# Reading the interface of a minibinder against an Enterocloster CSD protein

The starting design is a helical minibinder of 94 residues that sits against the strands and loops of its target, a CSD domain-containing protein from Enterocloster.

Target sequence: MKGTVKWFISQKGYGFITGEDKKDYFFHYSQIRMKGCKGLLKGDRVYFEVSEPDKSNRVQALNVEPVLTLAMVTDELAKEGLHPKRIRDKGVHGWYVVNESEIPVVDKKMDLMELAAYAGFSINEE

Starting design: GIEEIAEQYELEGEDLKEEIEEIMALMLDYLAGYEDKEIKEFAKKAKKVKKLEEKKKLEKEVKEFLKRVKYKNAKEVFEYYLRLLKAIIEMEEQ

Structure prediction before any mutation:
Amino acid sequence: MKGTVKWFISQKGYGFITGEDKKDYFFHYSQIRMKGCKGLLKGDRVYFEVSEPDKSNRVQALNVEPVLTLAMVTDELAKEGLHPKRIRDKGVHGWYVVNESEIPVVDKKMDLMELAAYAGFSINEE
Amino acid sequence: GIEEIAEQYELEGEDLKEEIEEIMALMLDYLAGYEDKEIKEFAKKAKKVKKLEEKKKLEKEVKEFLKRVKYKNAKEVFEYYLRLLKAIIEMEEQ
């Protein structure tokens, strides 16, 4: 199932994913299938599996695989001497793509999907 | 904790408080989905708490309720909820 990270706490390592079925799923960091430091951010796109129900009829997300993350986009932009600069305006979050002088190279506030497209990722999904 | 959320998302002030409150709501929605009657009713009660004095009372109630929670995932979520609740109380007292 495809999903979007709602929230993740990296040190003690759990969070929530909103699945494409619009349900929220708990996940433990041990379920993240990622090389190196396991970490996800709000808005990261993932694939995951739903567990069998436990004794209290609760399920969780298993085998969480990153599909598109801010970290991936940031790494790609860095190859061009660019990085995303976060913007907060009335609780609305987004990014500008900026150069090493912190100057926007495009006059456009972007969400993660737009950043990814700018960085050259193919992210067109159903 | 709160410092991790503030640093990870570069949030401060009211934006940080709003993010913490959104996370707390997710935790309560997850907990309210338990078929365990005590957990479900506790989570539903907590969702109605809005005023600072009620939040302070809820903090004490969460601490006591944690001693009885036997589901590992529910206990972990309540423990972190308590940490976030303490942070919200401190923000509102300023």

Binder helices 2 and 5 cover an aromatic patch formed by target Trp7, Tyr14, Phe16 and Phe26. Helix 1 lies along target Ile9, Leu41 and Lys42, and the loop after it reaches target Arg86 and Arg88. The loop after helix 2 meets the target loop running from Ser56 to Arg58.

Every structure here, and every gain, loss or tie, is a computed estimate rather than a measurement. Each mutant carries one binder substitution and is compared with the baseline, the best design so far.

## Helices over the aromatic patch

Q: What does Glu76Met do in helix 5?

A: Predicted affinity increases. Glu76 only grazes target Tyr14 and Phe26, whereas methionine settles against Tyr14. A flexible, nonpolar side chain probably suits that ring better than a carboxylate, which is costly to take out of water. Met76 joins the baseline.

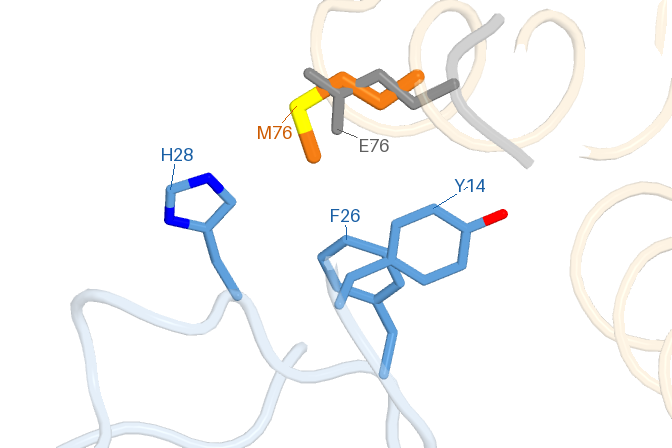
Glu76Met beside target Tyr14, Phe26 and His28, with the old side chain in gray, the new one in orange and target residues in blue. Here and below, any dashes link polar atoms that lie close in one sampled model; a bond that most other predictions lack is treated as absent in the text.

Q: How does Leu26Trp fare in helix 2?

A: The mutant is predicted to bind more weakly. Leucine touches target Lys6 and Phe16; tryptophan keeps Lys6 but trades Phe16 for Trp7, and binder Met27 loses contact with target Tyr14. The large indole may unsettle the local fit, and leucine stays.

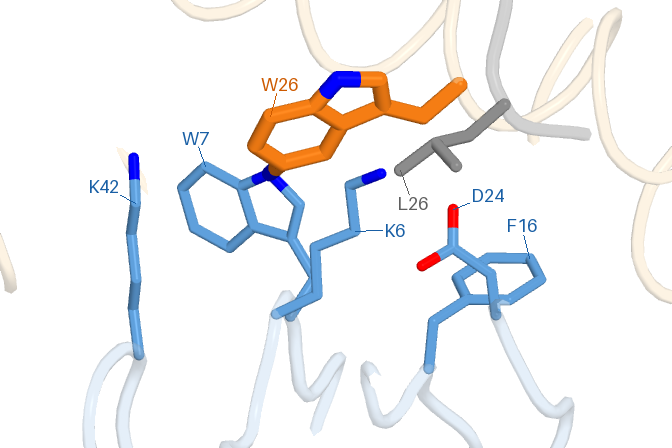
Leu26Trp among target Lys6, Trp7, Phe16, Asp24 and Lys42.

Q: What about Met27Glu, one residue along?

A: The modelled interface improves. Methionine rests on target Trp7 and Tyr14, while glutamate keeps the Trp7 contact and forms a hydrogen bond with Tyr14. Tyrosine offers a hydroxyl as well as a ring, and giving it a polar partner is the likely benefit. Glu27 is carried forward.

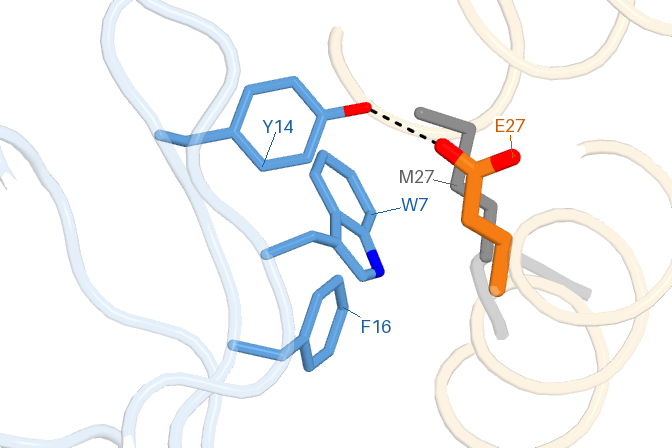
Met27Glu with target Trp7, Tyr14 and Phe16.

## The loop after helix 2

Q: What follows from Tyr34Leu in this loop?

A: Predicted affinity decreases. Tyrosine spans target Ser56 and Arg58, but leucine reaches only Arg58. The backbone hydrogen bonds from binder Tyr30 and Gly33 to that arginine also disappear, suggesting that the flat ring helps position it for its other partners. The baseline keeps Tyr34.

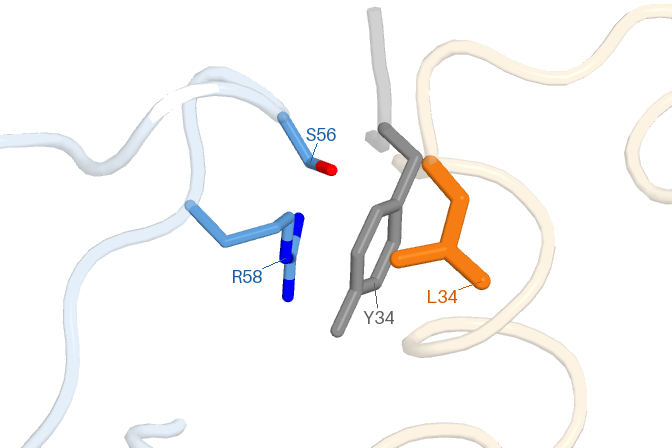
Tyr34Leu next to target Ser56 and Arg58.

Q: How does the neighboring substitution Glu35Tyr compare?

A: It is far inferior by the score. Glu35 lies against target Ser56 and Asn57 and shares a main-chain hydrogen bond with Ser56. The mutant cannot be placed reliably on the target, so there are no trustworthy new contacts to explain the drop. Glu35 remains.

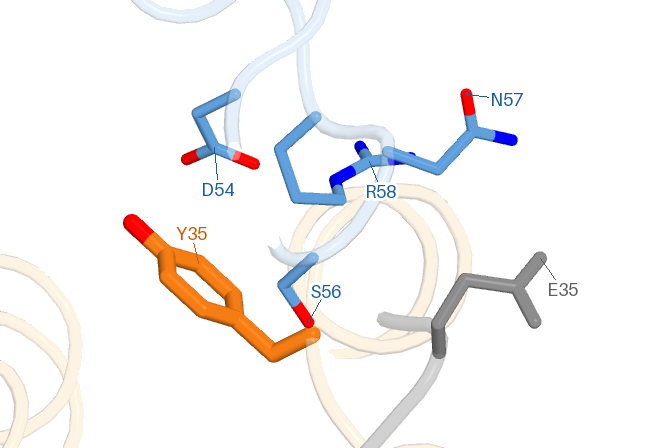
Glu35Tyr laid onto the earlier design's pose, with target Asp54, Ser56, Asn57 and Arg58.

## Around target Tyr14 and Phe26

Q: Back in helix 5, what does Met76His do?

A: It is predicted to destabilize the complex. Both side chains touch target Tyr14, although binder Gly1 loses a backbone hydrogen bond to target Gln11 elsewhere. The local contacts explain little; histidine, polar like the original glutamate, may suit this spot less well than methionine. Met76 is retained.

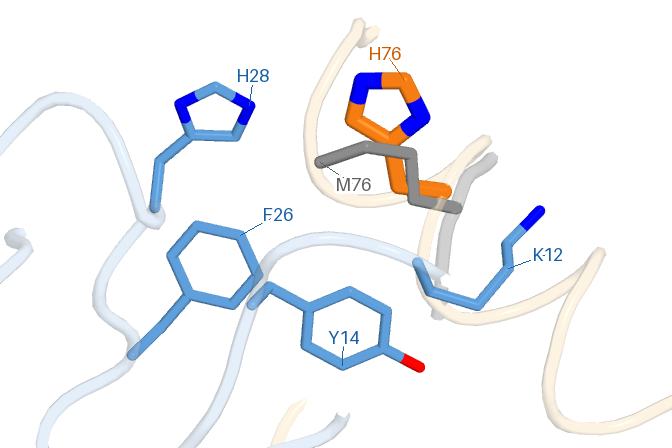
Met76His near target Lys12, Tyr14, Phe26 and His28.

Q: What is the effect of Tyr30Val in helix 2?

A: Predicted affinity decreases sharply. Tyr30 nestles against target Phe16, Phe26 and Arg58, and its backbone hydrogen-bonds to the arginine. The valine mutant has no dependable modelled placement. A short, branched side chain presumably cannot bridge the aromatic patch and the target loop as the ring does, so Tyr30 stays.

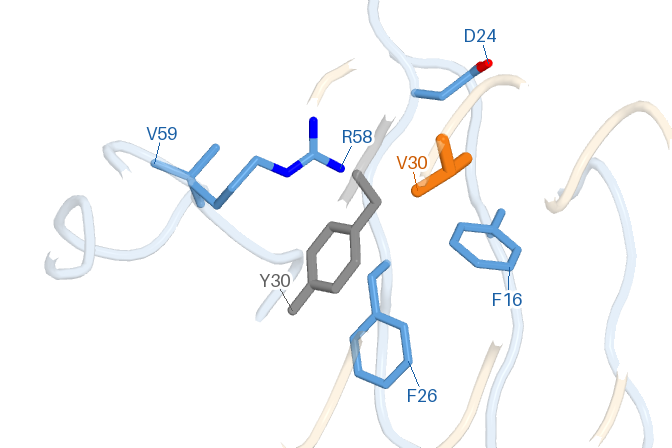
Tyr30Val among target Phe16, Asp24, Phe26, Arg58 and Val59.

## Along helices 1 and 2

Q: How does Tyr9Trp play out in helix 1?

A: Predicted affinity is about the same. Tyrosine touches target Lys42 and hydrogen-bonds to its backbone, whereas tryptophan lies against target His93 and Trp95. Binder Gln8, Leu11 and Asp15 gain contacts with target Arg86, His93 and Arg88, respectively, while binder Arg83 parts from target Lys12. The gains and losses seem to cancel, and Tyr9 is kept.

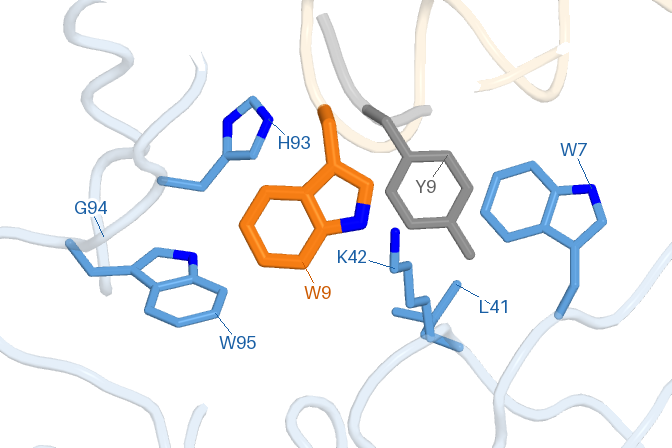
Tyr9Trp with target Trp7, Leu41, Lys42, His93 and Trp95.

Q: What happens with Leu26Ser in helix 2?

A: The mutant is level with the baseline by the score. In this baseline, leucine touches target Lys6, Trp7, Phe16 and Asp24. Serine retains Lys6 and hydrogen-bonds to Trp7, and binder Arg83 again leaves target Lys12. The new bond may offset the reduced packing. Leucine stays in place.

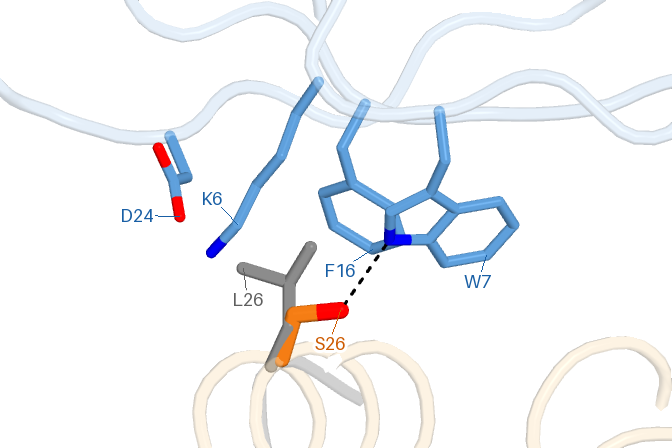
Leu26Ser beside target Lys6, Trp7, Phe16 and Asp24.

Q: And Leu26Thr at the same position?

A: This mutant is predicted to bind more tightly. Threonine hydrogen-bonds to target Lys6 while preserving leucine's contacts with Lys6, Trp7 and Phe16. Binder Arg83 loses touch with target Lys12, as in the serine mutant, so that alone is unlikely to explain the gain. Threonine's extra methyl group plausibly supplies packing that serine lacks. Thr26 enters the baseline.

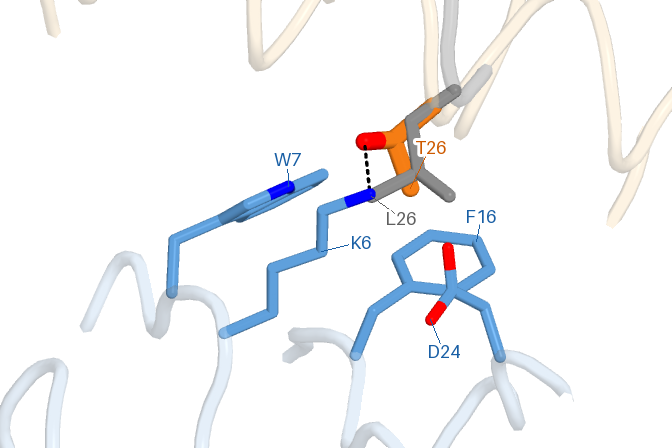
Leu26Thr beside target Lys6, Trp7, Phe16 and Asp24.

## The charged rim

Q: What does Leu11Val change in the loop after helix 1?

A: The predicted stability of the complex hardly moves. Leucine merely brushes target Arg88 and His93, and valine sits more firmly against Arg88. However, binder Ile5 loses contact with target Ile9, and binder Tyr9 loses its hydrogen bond to target Lys42. The trade appears even, and Leu11 remains.

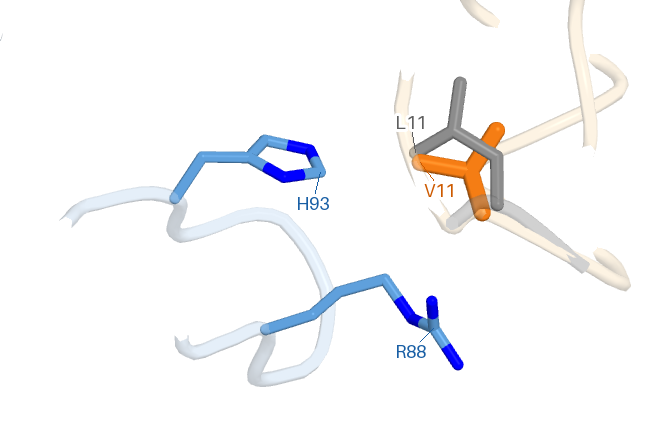
Leu11Val near target Arg88 and His93.

Q: How does Asp15Gly affect the design from its place in helix 2?

A: Predicted binding is essentially unchanged. Neither residue makes a lasting contact with the target, which may be why the swap is tolerated. A salt bridge appears between binder Glu10 and target Arg88 without a net benefit, and Asp15 is kept.

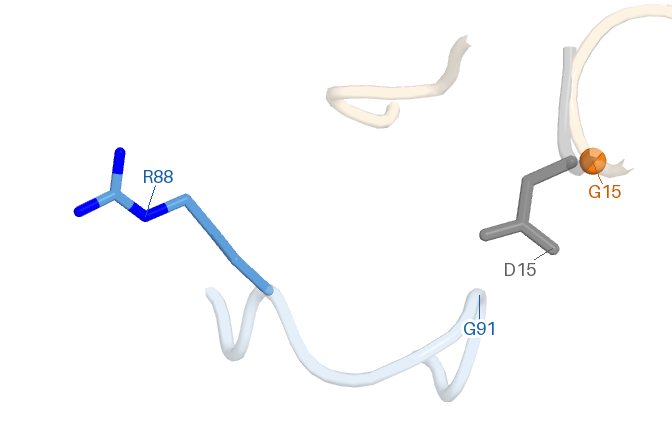
Asp15Gly with target Arg88 and Gly91.

Q: What comes of Arg83Glu in helix 5?

A: The substitution is predicted to stabilize the complex. Arginine holds a positive charge close to target Lys12, which is also positive, whereas glutamate forms a salt bridge with it. Turning repulsion into attraction is the likely reason for the gain. Glu83 becomes part of the baseline.

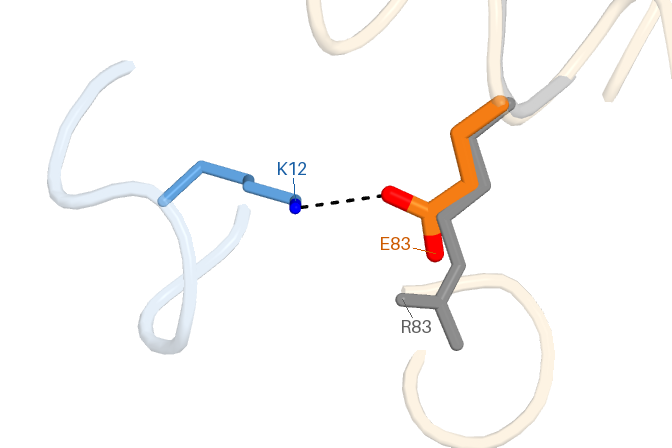
Arg83Glu beside target Lys12.

## The site by target Lys6 and the flanking binder loops

Q: With Glu83 in place, how does Thr26Leu compare?

A: The modelled interface deteriorates. Leucine touches target Lys6 and Phe16 but gives up threonine's hydrogen bond to Lys6 and its contact with target Trp7. A new contact between binder Met76 and target His28 apparently does not compensate. This agrees with the earlier comparison of the two residues, and Thr26 stays.

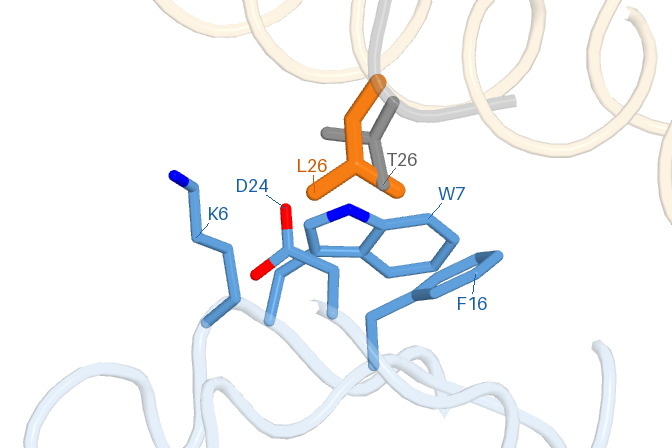
Thr26Leu with target Lys6, Trp7, Phe16 and Asp24.

Q: What does Glu35His do in the loop after helix 2?

A: The two designs are comparable by the score. Histidine preserves the contact and main-chain hydrogen bond with target Ser56, but no longer touches target Asn57; binder Glu10 also loses its backbone bond to target Arg88. A negative charge thus seems dispensable here, although the tyrosine mutant suggests that the side chain still matters. Glu35 is retained.

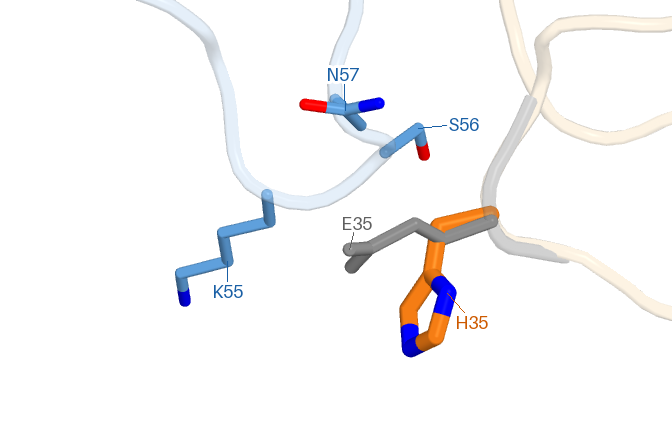
Glu35His next to target Lys55, Ser56 and Asn57.

Q: How does Thr26Tyr fare in helix 2?

A: The mutant is predicted to bind much more weakly. Tyrosine touches target Lys6, Trp7, Phe16 and Asp24, and hydrogen-bonds to Asp24 instead of Lys6. These contacts do not account for so large a drop. As with tryptophan, a bulky ring may be hard to accommodate, however many neighbors it reaches. The baseline keeps threonine.

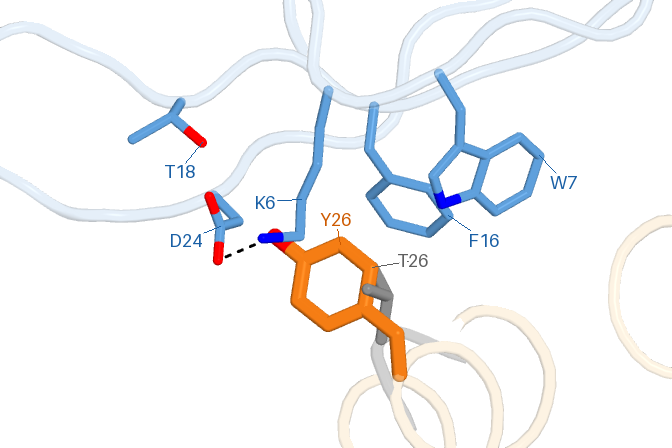
Thr26Tyr among target Lys6, Trp7, Phe16, Thr18 and Asp24.

Q: What is the effect of Glu10Leu in the loop after helix 1?

A: Predicted affinity holds roughly steady. Both residues lean on target Arg86 and hydrogen-bond through the backbone to target Arg88. Leucine adds packing against Arg88, and binder Gln8 gains a backbone bond to Arg86. The position may contribute mainly through its main chain, which both residues provide. Glu10 stays.

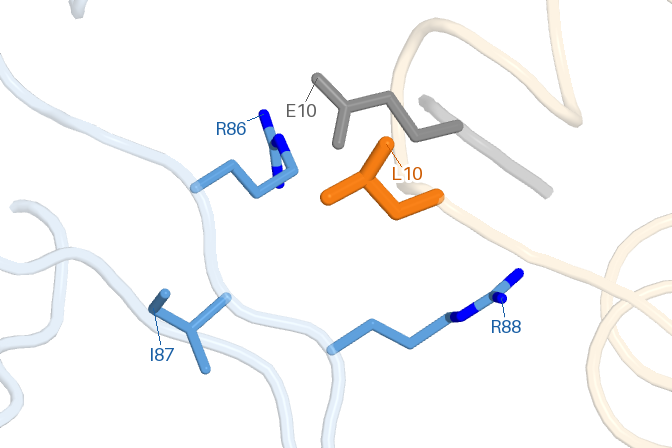
Glu10Leu along target Arg86, Ile87 and Arg88.

Q: What happens with Thr26Lys in helix 2?

A: It is inferior by the score. Lysine touches target Lys6 and Trp7 and forms a salt bridge with target Asp24, but it replaces the hydrogen bond to Lys6 with a nearby like charge and loses target Phe16. Binder Ile5 also parts from target Ile9, and binder Glu10 loses its backbone bond to target Arg88. Repulsion and lost contacts probably outweigh the bridge, so Thr26 is kept.

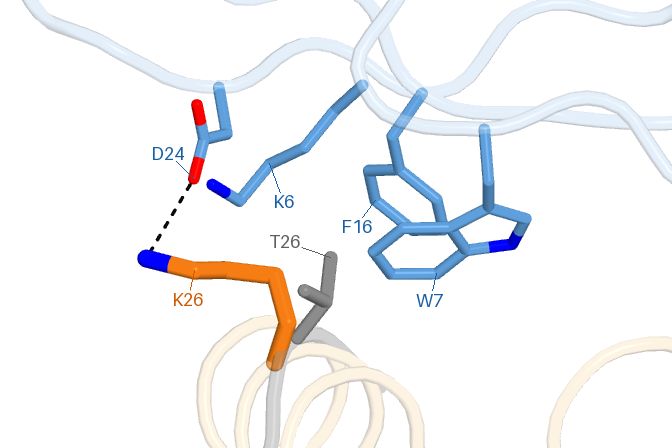
Thr26Lys beside target Lys6, Trp7, Phe16 and Asp24.

## The whole interface

The best design overall combines Leu26Thr, Met27Glu, Glu76Met and Arg83Glu, and is predicted to bind far more tightly than the starting design.

Final design: GIEEIAEQYELEGEDLKEEIEEIMATELDYLAGYEDKEIKEFAKKAKKVKKLEEKKKLEKEVKEFLKRVKYKNAKMVFEYYLELLKAIIEMEEQ

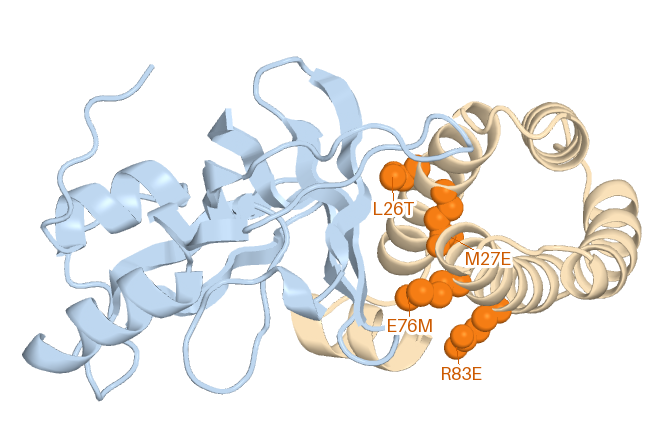
The final complex, with the target in pale blue, the binder in pale orange and the side chains that differ from the start as orange spheres.

The predictions favor a binder that covers the target's aromatic patch with nonpolar surface while pairing with the polar groups around it. Aromatic residues at binder positions 30 and 34 appear to hold target Arg58, with Tyr30 also reaching target Phe16 and Phe26. Around target Tyr14, the preferred binder residues are methionine at 76 for packing and glutamate at 27 for a hydrogen bond. Binder position 26 does best with threonine, which is compact and can both pack and hydrogen-bond, and position 83 with a negative charge facing target Lys12.

Binder Ile23, Val77 and Tyr80 complete the modelled packing, and binder Glu19 and Glu22 pair with target Lys42, though no mutant tests them. The substitutions tried at binder positions 9, 10, 11 and 15 make little difference, even when they add contacts.

On the binder, the predictions argue against bulky rings or lysine at 26, valine at 30, leucine at 34, tyrosine at 35, glutamate or histidine at 76, and a positive charge at 83.